A binder to this site on an archaeal TfoX N-terminal domain-containing protein has a mixed surface to satisfy. Methionines, leucines and tyrosines on strands and loops offer nonpolar contact, but among them lie charged side chains and a glycine-rich loop whose backbone needs hydrogen-bond partners if water is displaced.

The target sequence is MPSGANSLEKVRSVLPEITARKMMGEYLLYMDGILFGGIYDDRLLLKITKASSTMLKEYDSALPYDGGGEMILFSEPYDEELLKKVVMAMVPELRK

The starting binder, a nanobody, is QVQLVETGGGLVQPGGSLKLSCAASGSISDFRYMGWYRQAPGKQRELVATMNSGGRTESEDSVKGRFTISRDNAKNTVYLQMNSLKPEDTAVYYCNALYLGGNGDEYWGQGTQVTVSS

Structure prediction before any mutation:
Amino acid sequence: MPSGANSLEKVRSVLPEITARKMMGEYLLYMDGILFGGIYDDRLLLKITKASSTMLKEYDSALPYDGGGEMILFSEPYDEELLKKVVMAMVPELRK
Amino acid sequence: QVQLVETGGGLVQPGGSLKLSCAASGSISDFRYMGWYRQAPGKQRELVATMNSGGRTESEDSVKGRFTISRDNAKNTVYLQMNSLKPEDTAVYYCNALYLGGNGDEYWGQGTQVTVSS
């Protein structure tokens, strides 16, 4: 199911610095040009890194699509401070 | 680290045809999206056509009916068949591949020039 623009705005309200790229009803999310996650079926999914797996141990995992790699489901309602912290910690890990 | 190499660009007259190829150094079946973007001088890079891992395609309205995206997973190659070319199609065409889970990332080719001119 395609993700709605409302889902993107919820994430942007917490992380106003991100950029997003819409493709076939999915959103790809970038911080400082670094792809860190996406919005899939109105679910915020984060890449698994040392930081995200450590800081989000209690969060479930999910597949963004059939055949995709596992990601961490950052479920609503958002813990906004945690989301800020985890994304900022992930970016240096994902920078090439 | 995946490399994408475009071929098939060139100079063609209006109404002509070209077929672009994008060969990947790894399996293309793993990418969520593979497709083609173009950038004309002074304009922003724009999506031309893309195909997801399930085979669904999306294309810009101005190329629908004229351009067809396809792929050959065994050759790790995606194609753009370009028919009925117009001067407005003149641009550098870039291959793009995007993996959305696990350790994947986004990859771009270096681009191939397409020039449609009488």
């Amino acid at each position: 199911m395609p993700s709605g623009a409302n889902s993107l705005e919820k994430v942007r309200s917490v992380l106003p610095e991100i950029t997003a790229r819409k493709m076939m009803g999915e959103y790809l999310l970038y911080m400082d040009g670094i792809l860190f996650g996406g919005i899939y079926d109105d679910r915020l999914l984060l890449k698994i890194t040392k930081a995200s797996s450590t800081m989000l141990k209690e969060y479930d995992s999910a597949l963004p699509y059939d055949g995709g790699g596992e990601m961490i489901l950052f479920s609503e309602p958002y813990d906004e401070e945690l989301l800020k912290k985890v994304v900022m910690a992930m970016v240096p890990e994902l920078r090439k | 680290q995946v490399q994408l190499v475009e071929t098939g660009g060139g100079l063609v007259q209006p109404g002509g045809s070209l077929k672009l190829s994008c060969a990947a150094s790894g399996s293309i079946s793993d990418f969520r999206y593979m497709g083609w973007y173009r950038q004309a001088p002074g304009k922003q890079r724009e999506l031309v056509a893309t195909m997801n891992s399930g085979g669904r395609t999306e294309s810009e309205d101005s190329v629908k009916g004229r351009f067809t995206i396809s792929r050959d997973n065994a050759k790790n190659t995606v194609y753009l068949q370009m028919n009925s070319l117009k001067p407005e199609d003149t641009a550098v065409y870039y291959c793009n591949a995007l993996y959305l889970g696990g350790n994947g990332d986004e990859y771009w080719g270096q681009g191939t020039q397409v020039t449609v001119s009488s």

All structures and binding outcomes here are computed predictions, and none comes from an assay. Residues are numbered sequentially along each chain, without an antibody numbering scheme.

At the outset, binder Y33 in CDR1 and several CDR2 residues gather around target M23 and M24. In CDR3, L98 and L100 lie against target L28, while D105 and E106 form salt bridges with target K96 and R21, respectively. Each variant is made from, and compared with, the parent sequence, meaning the best binder so far.

The first variant is N52R/N96Q. In CDR2, N52 rests on target M24, and in CDR3, N96 hydrogen-bonds to target R21. The pair is computed to be favorable and becomes the parent sequence. R52 keeps the M24 contact, bonds to its backbone and forms a salt bridge with target E26, whereas Q96 and binder Y37 lose the bonds to R21. Arginine's reach and charge probably supply the gain, though neither mutation is tested alone.

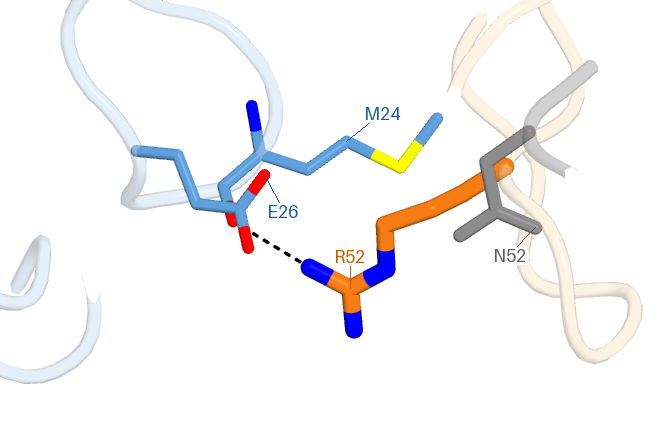
N52R beside target M24 and E26, with the old side chain gray, the new one orange and target residues blue. Only one of the repeated predictions is pictured each time, with dashes for its possible hydrogen bonds; a bond that most other predictions lack is treated as absent in the text.

R52Y/Y99S/L100Y replaces that arginine along with Y99, which lies on target G68, and L100, which contacts target L28, Y40, P64 and Y65. The variant is a far poorer predicted binder. It has no reliable pose, so a lost salt bridge and crowding at position 100 are only possible explanations.

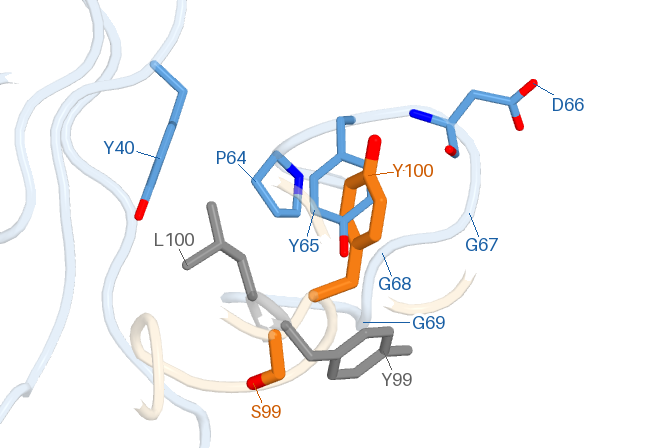
L100Y and Y99S overlaid on the parent pose, with target Y40 and P64 through G69.

R56L/Y99R alters a CDR2 residue resting on target M24 and the tyrosine that touches target G68 and bonds to the G69 backbone. It scores below the parent sequence. L56 still covers M24, but R99 only grazes target Y65, and binder D30 leaves target G67, suggesting a looser hold on the glycine-rich loop.

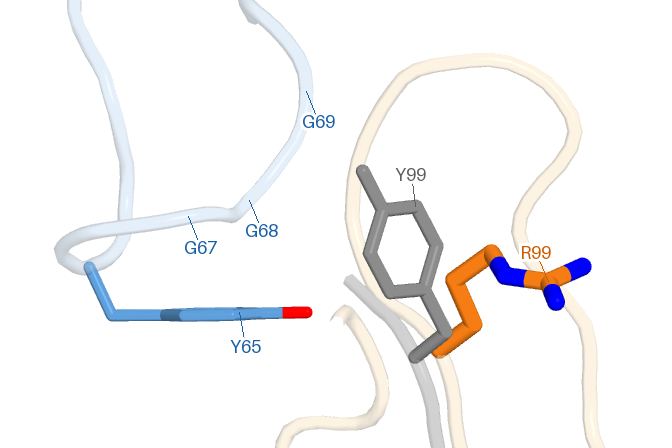
Y99R with target Y65, G67, G68 and G69.

In Y33F/L100G, Y33 loses the hydroxyl available for its bonds to target E26 and the M23 backbone, and L100 loses the side chain lying on target L28 and Y40. This is computed to be strongly unfavorable. No convincing complex emerges, and either the polar or the nonpolar loss could be responsible.

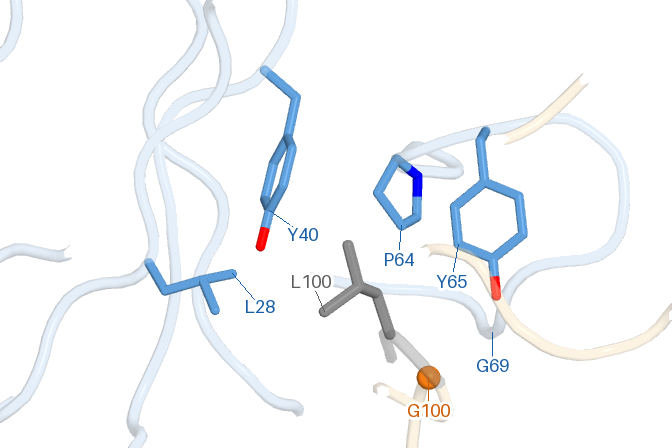
L100G overlaid on the parent pose, with target L28, Y40, P64, Y65 and G69.

R52F/G101T changes the arginine paired with target E26 and a CDR3 glycine that skims target G69, E70 and M71. It underperforms badly in silico, and its placement is uncertain. Phenylalanine cannot reproduce arginine's polar bonds, and threonine may restrict a turn that needs glycine.

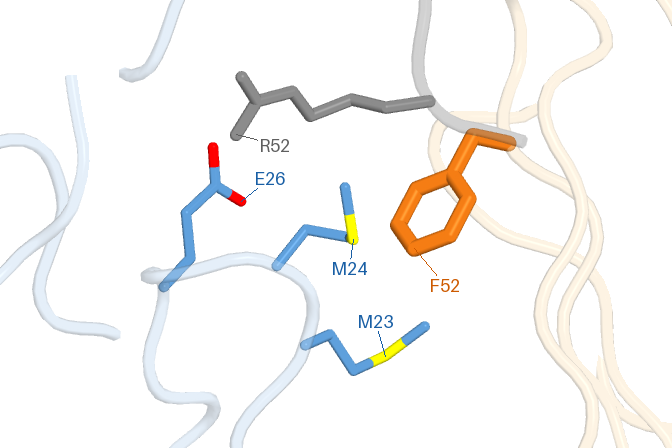
R52F with target M23, M24 and E26.

R32Q/T57I/D105N spans all three CDRs. R32 pairs with target E26 and contacts Y65, T57 lies at the edge of target M24, and D105 pairs with target K96. The modelled interface improves, and all three mutations are carried forward. The binder shifts: Q32 stays on Y65, while N105 touches target L35 and bonds to its backbone. Binder Y33 now bonds to target Y40, and binder R52 and S53 engage target Y65. Giving up the salt bridges may free the binder to settle into a better fit, with the asparagine amide supplying a donor that aspartate lacks.

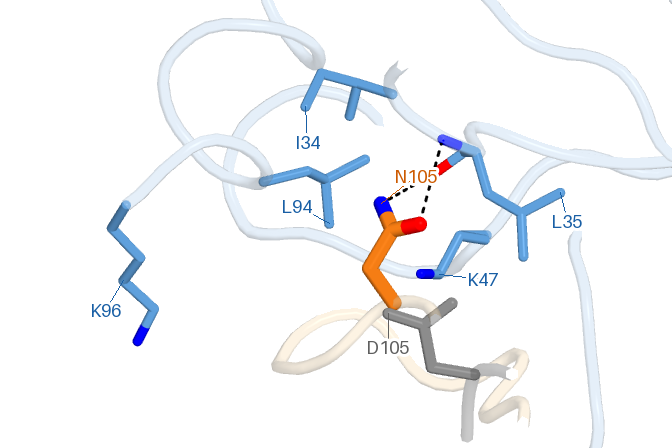
D105N with target I34, L35, K47, L94 and K96.

Y33G/L98I removes the ring that covers target M23 and M24 and bonds to Y40, and reshapes the leucine against target L28 and L35. The variant scores far below the parent sequence and finds no dependable pose. A gap over the methionines is a plausible cause, although isoleucine's branching may also matter.

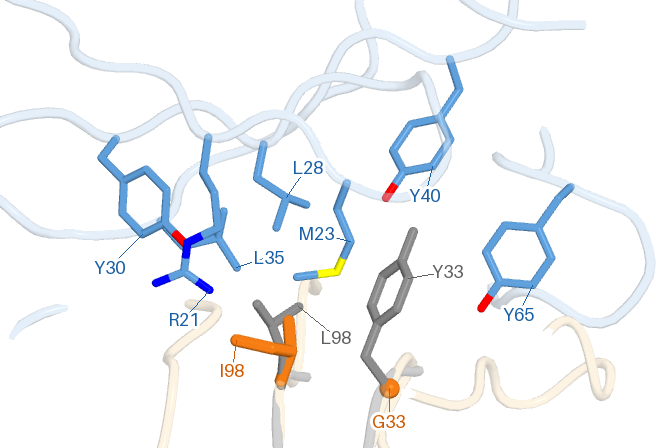
L98I and Y33G overlaid on the parent pose, with target residues including M23, L28, L35 and Y40.

In S53V/G102S/E106N, the original S53 bonds to target Y65 and the G67 backbone, G102 sits loosely near target K47, and E106 engages target R21 and Y30. Predicted binding is much poorer. There is no trustworthy structure to inspect, but valine lacks the hydroxyl and asparagine the charge that those polar contacts probably need.

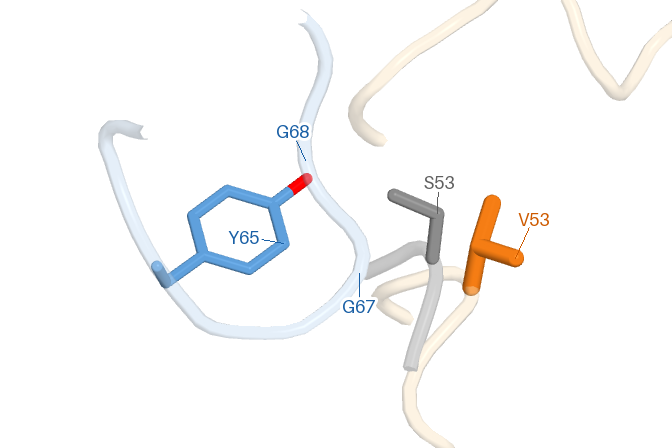
S53V overlaid on the parent pose, with target Y65, G67 and G68.

G54Q/R56F stays within CDR2, where G54 brushes target D66 and R56 lies on target M24. The combination is computed to be highly unfavorable. With the binding mode unresolved, contacts offer no explanation, though the loop may depend on glycine's flexibility.

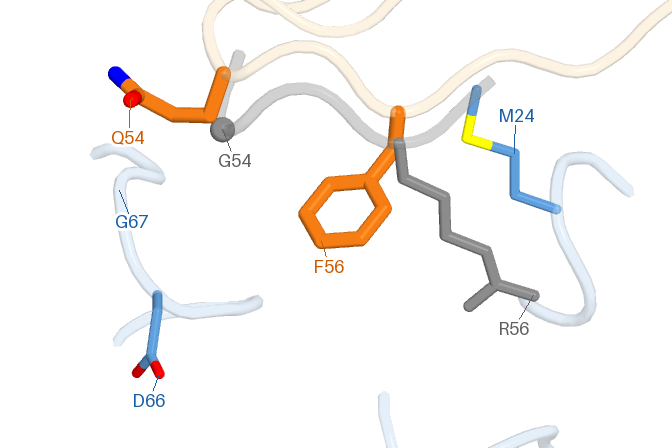
R56F and G54Q with target M24, D66 and G67.

Y33E/L98W/G101H replaces the tyrosine over the target methionines, the leucine on target L28 and L35, and a glycine whose backbone bonds to target K47. It underperforms by a wide margin in silico, without a well-defined complex. A carboxylate beside nonpolar side chains and extra bulk in CDR3 could each be costly.

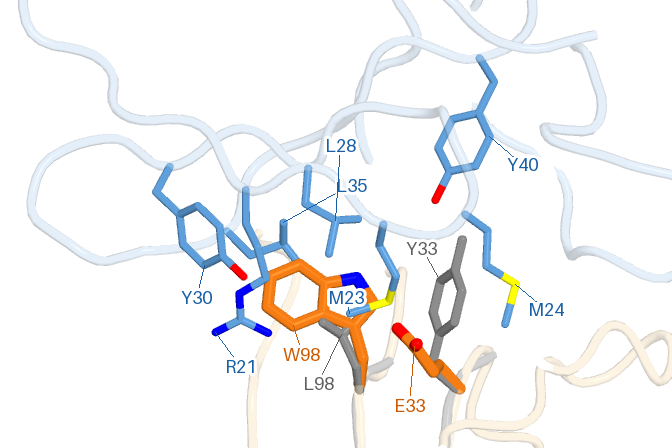
L98W and Y33E overlaid on the parent pose, with target residues including M23, M24, L28 and L35.

S53E/Y99I exchanges the serine bonded to target Y65 and G67 and the tyrosine whose backbone now bonds to target K47. The result is a poorer predicted binder. Both new residues make only glancing contact, and binder N105 loses its packing against target L35. Binder L100 gains contacts with target Y40 and K47, apparently too little to repay the lost bonds.

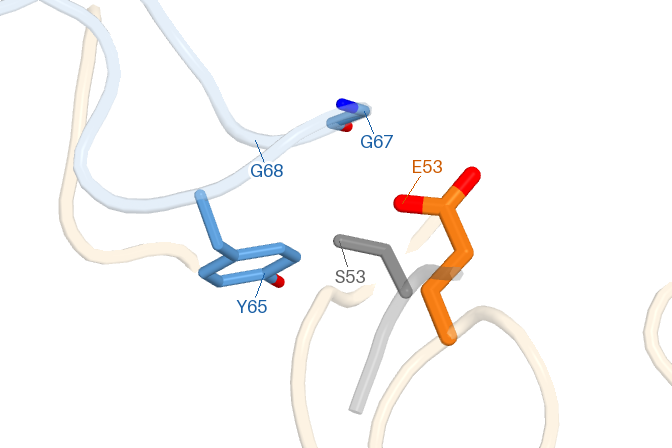
S53E with target Y65, G67 and G68.

T50I/S53R changes the same serine together with T50, a CDR2 residue that hardly reaches target M24. The modelled interface deteriorates sharply. I50 picks up target M23, but R53 makes neither of serine's hydrogen bonds, and binder L100 leaves target M71. Long side chains of either charge seem ill suited to position 53.

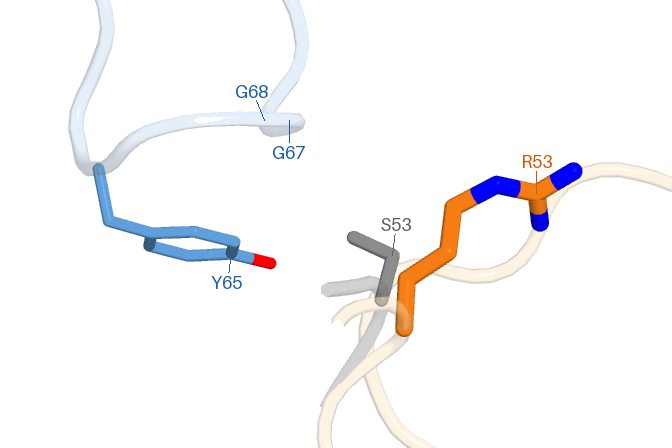
S53R with target Y65, G67 and G68.

Q96N/Y99V restores the starting asparagine where Q96 grazes target R21, and shrinks the tyrosine whose backbone bonds to target K47. This variant outperforms in silico and becomes the parent sequence. N96 remains marginal and V99 keeps the backbone bond. Although binder G101 loses its own bond to K47, L100 gains packing against target L28, L35 and Y40. The benefit therefore looks indirect, with the two mutations seating the leucine better.

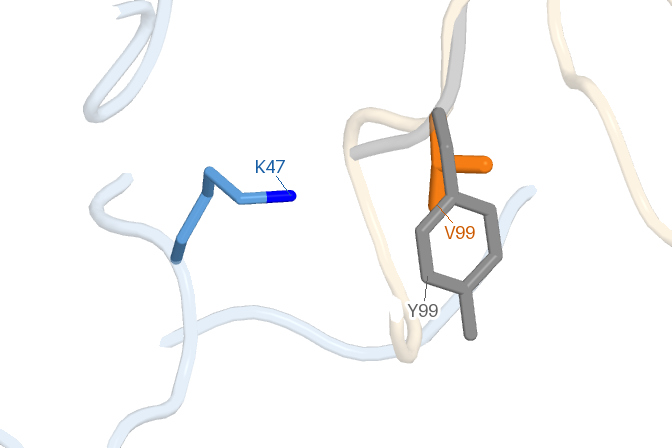
Y99V with target K47.

I57W/L100E enlarges a residue at the fringe of target M24 and puts a charge in place of the leucine nestled among target L28, L35, G37, Y40 and M71. It is a much poorer predicted binder. The pose shifts, W57 remains peripheral, and E100 merely brushes target G69. Binder Y33 and E58 also lose their bonds to target Y40 and M24. Most likely, the nonpolar patch cannot compensate a carboxylate for shedding its water.

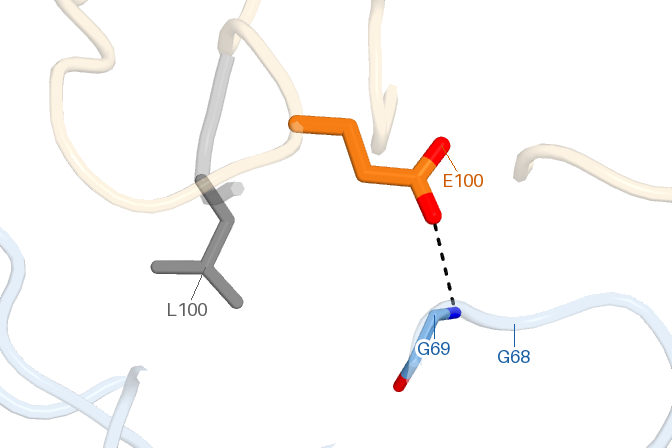
L100E with target G68 and G69, the parent binder overlaid on the new pose.

R52Y/N105F puts aromatic rings where R52 lies across target M24 and Y65 and where N105 bonds to the target L35 backbone. The variant scores well below the parent sequence and cannot be placed with confidence. Phenylalanine cannot make the amide's bond. Aromatics at position 52 have fared badly each time, though always alongside other mutations.

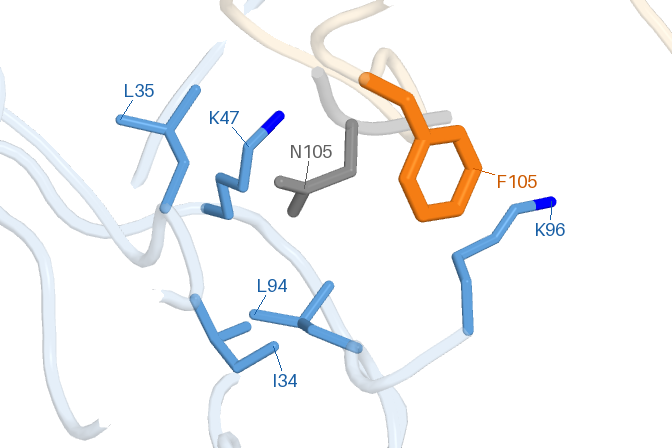
N105F with target I34, L35, K47, L94 and K96.

Q32R/N105D returns the starting charges to positions where Q32 rests on target Y65 and N105 bonds to target L35. The reversal is computed to be strongly unfavorable. Salt bridges to target E26 and K96 reappear, but binder Y33 trades target Y40 for its earlier partners, and binder R52 and S53 release target Y65. The charge pairs seem to pull the binder toward its former, less favorable arrangement.

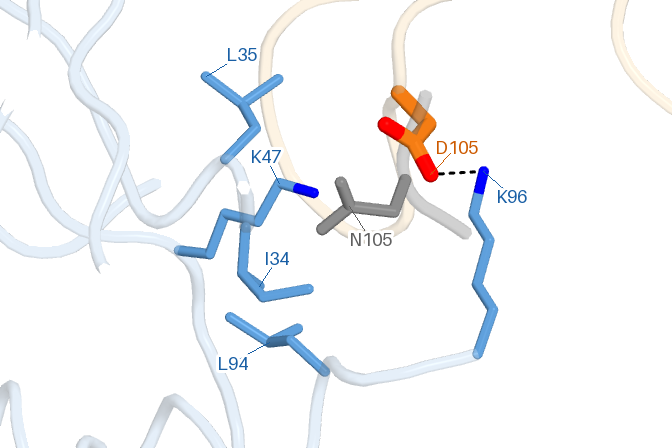
N105D with target I34, L35, K47, L94 and K96.

V99Y/N105D combines the same replacement of the L35-bonded asparagine with a tyrosine for V99, whose backbone bonds to target K47. The modelled interface deteriorates greatly. Y99 keeps that bond, but D105 has only faint contacts, and binder L100 loses target L28, Y40 and K47. This supports both a compact neighbor for the leucine and an amide at 105, without separating their contributions.

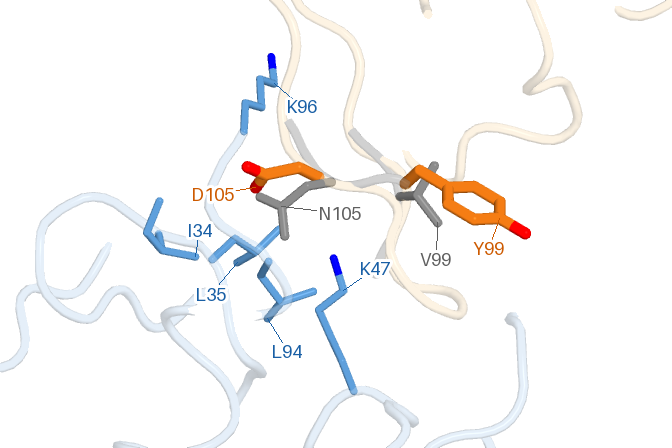
N105D and V99Y with target I34, L35, K47, L94 and K96.

Y33L/S53D replaces the tyrosine touching target M23, M24 and Y40 and the serine bonded to target Y65. It underperforms in silico. D53 preserves the Y65 bond, but L33 reaches only M24, and binder L100 slips off target L28, L35 and Y40. The ring may help to position the wider interface, although the new charge could also contribute.

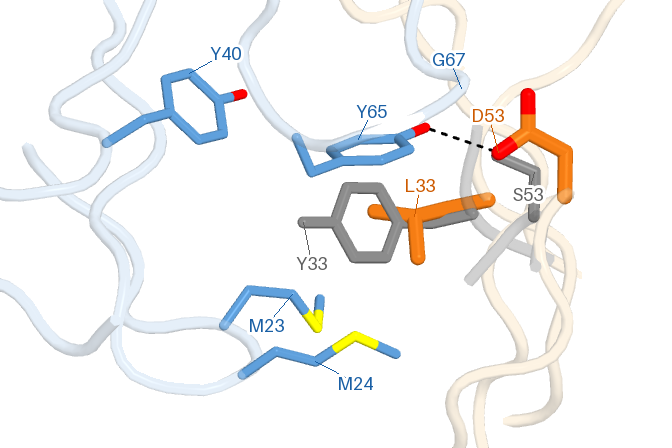
Y33L and S53D with target M23, M24, Y40, Y65 and G67.

Y33W/V99L/L100I makes conservative exchanges at the tyrosine over the target methionines, the valine bonded to target K47 and the leucine in the nonpolar patch. Predicted binding is far poorer, with no credible pose. Since all three residues remain hydrophobic, shape or the tyrosine hydroxyl probably matters as well.

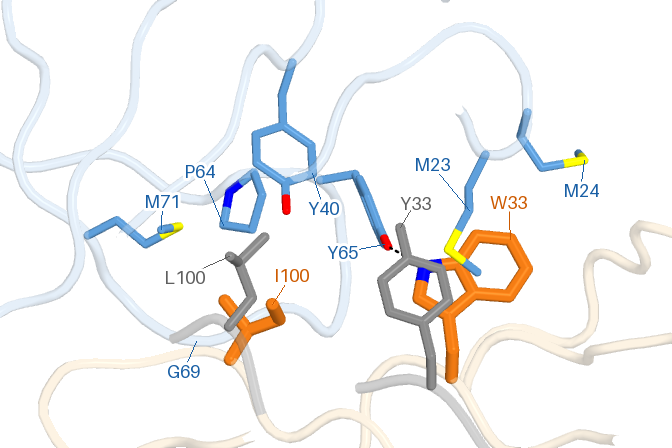
L100I and Y33W with target residues including M23, M24, Y40, Y65 and M71.

The best design overall is the one produced by Q96N/Y99V. It differs from the start by R32Q/N52R/T57I/Y99V/D105N and is a far better predicted binder, with a confidently modelled interface.

Its sequence is QVQLVETGGGLVQPGGSLKLSCAASGSISDFQYMGWYRQAPGKQRELVATMRSGGRIESEDSVKGRFTISRDNAKNTVYLQMNSLKPEDTAVYYCNALVLGGNGNEYWGQGTQVTVSS

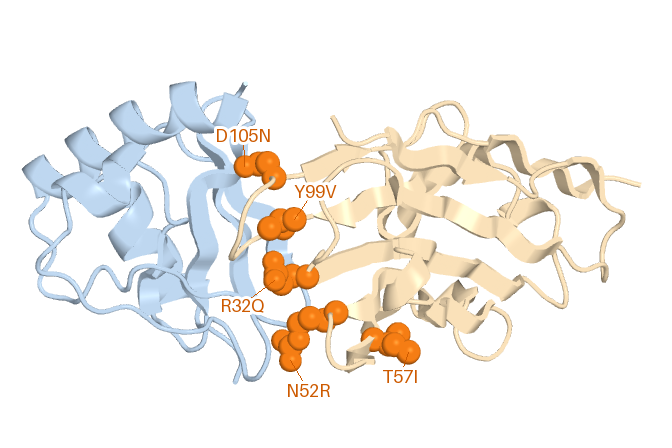
The whole final complex, with the target pale blue, the binder pale orange and side chains that differ from the start as orange spheres.

The predictions favor a binder that covers two nonpolar areas and surrounds them with well-placed hydrogen bonds. Over target M23 and M24, they favor tyrosine at binder position 33, which also bonds to target Y40, supported by T50, R56 and E58. Arginine at 52 spans target M24 and Y65, while neutral glutamine at 32 and a small hydroxyl at 53 also engage Y65. On the patch formed by target L28, L35, G37, Y40 and M71, they favor leucine at 100, with L98 nearby and compact valine at 99, leaving the CDR3 backbone to bond to target K47. An amide at 105 suits the target L35 backbone, and glutamate at 106 suits target R21 and Y30.

Because the mutations come in groups, the cautions about single positions are inferences. The predictions argue against replacing Y33, against charging, removing or reshaping L100, and against aromatics at 52, long charged residues at 53 or added side chains at the CDR glycines 54, 101 and 102. They also disfavor restoring the salt bridges from positions 32 and 105, preferring neutral residues there that appear to let the rest of the interface fit.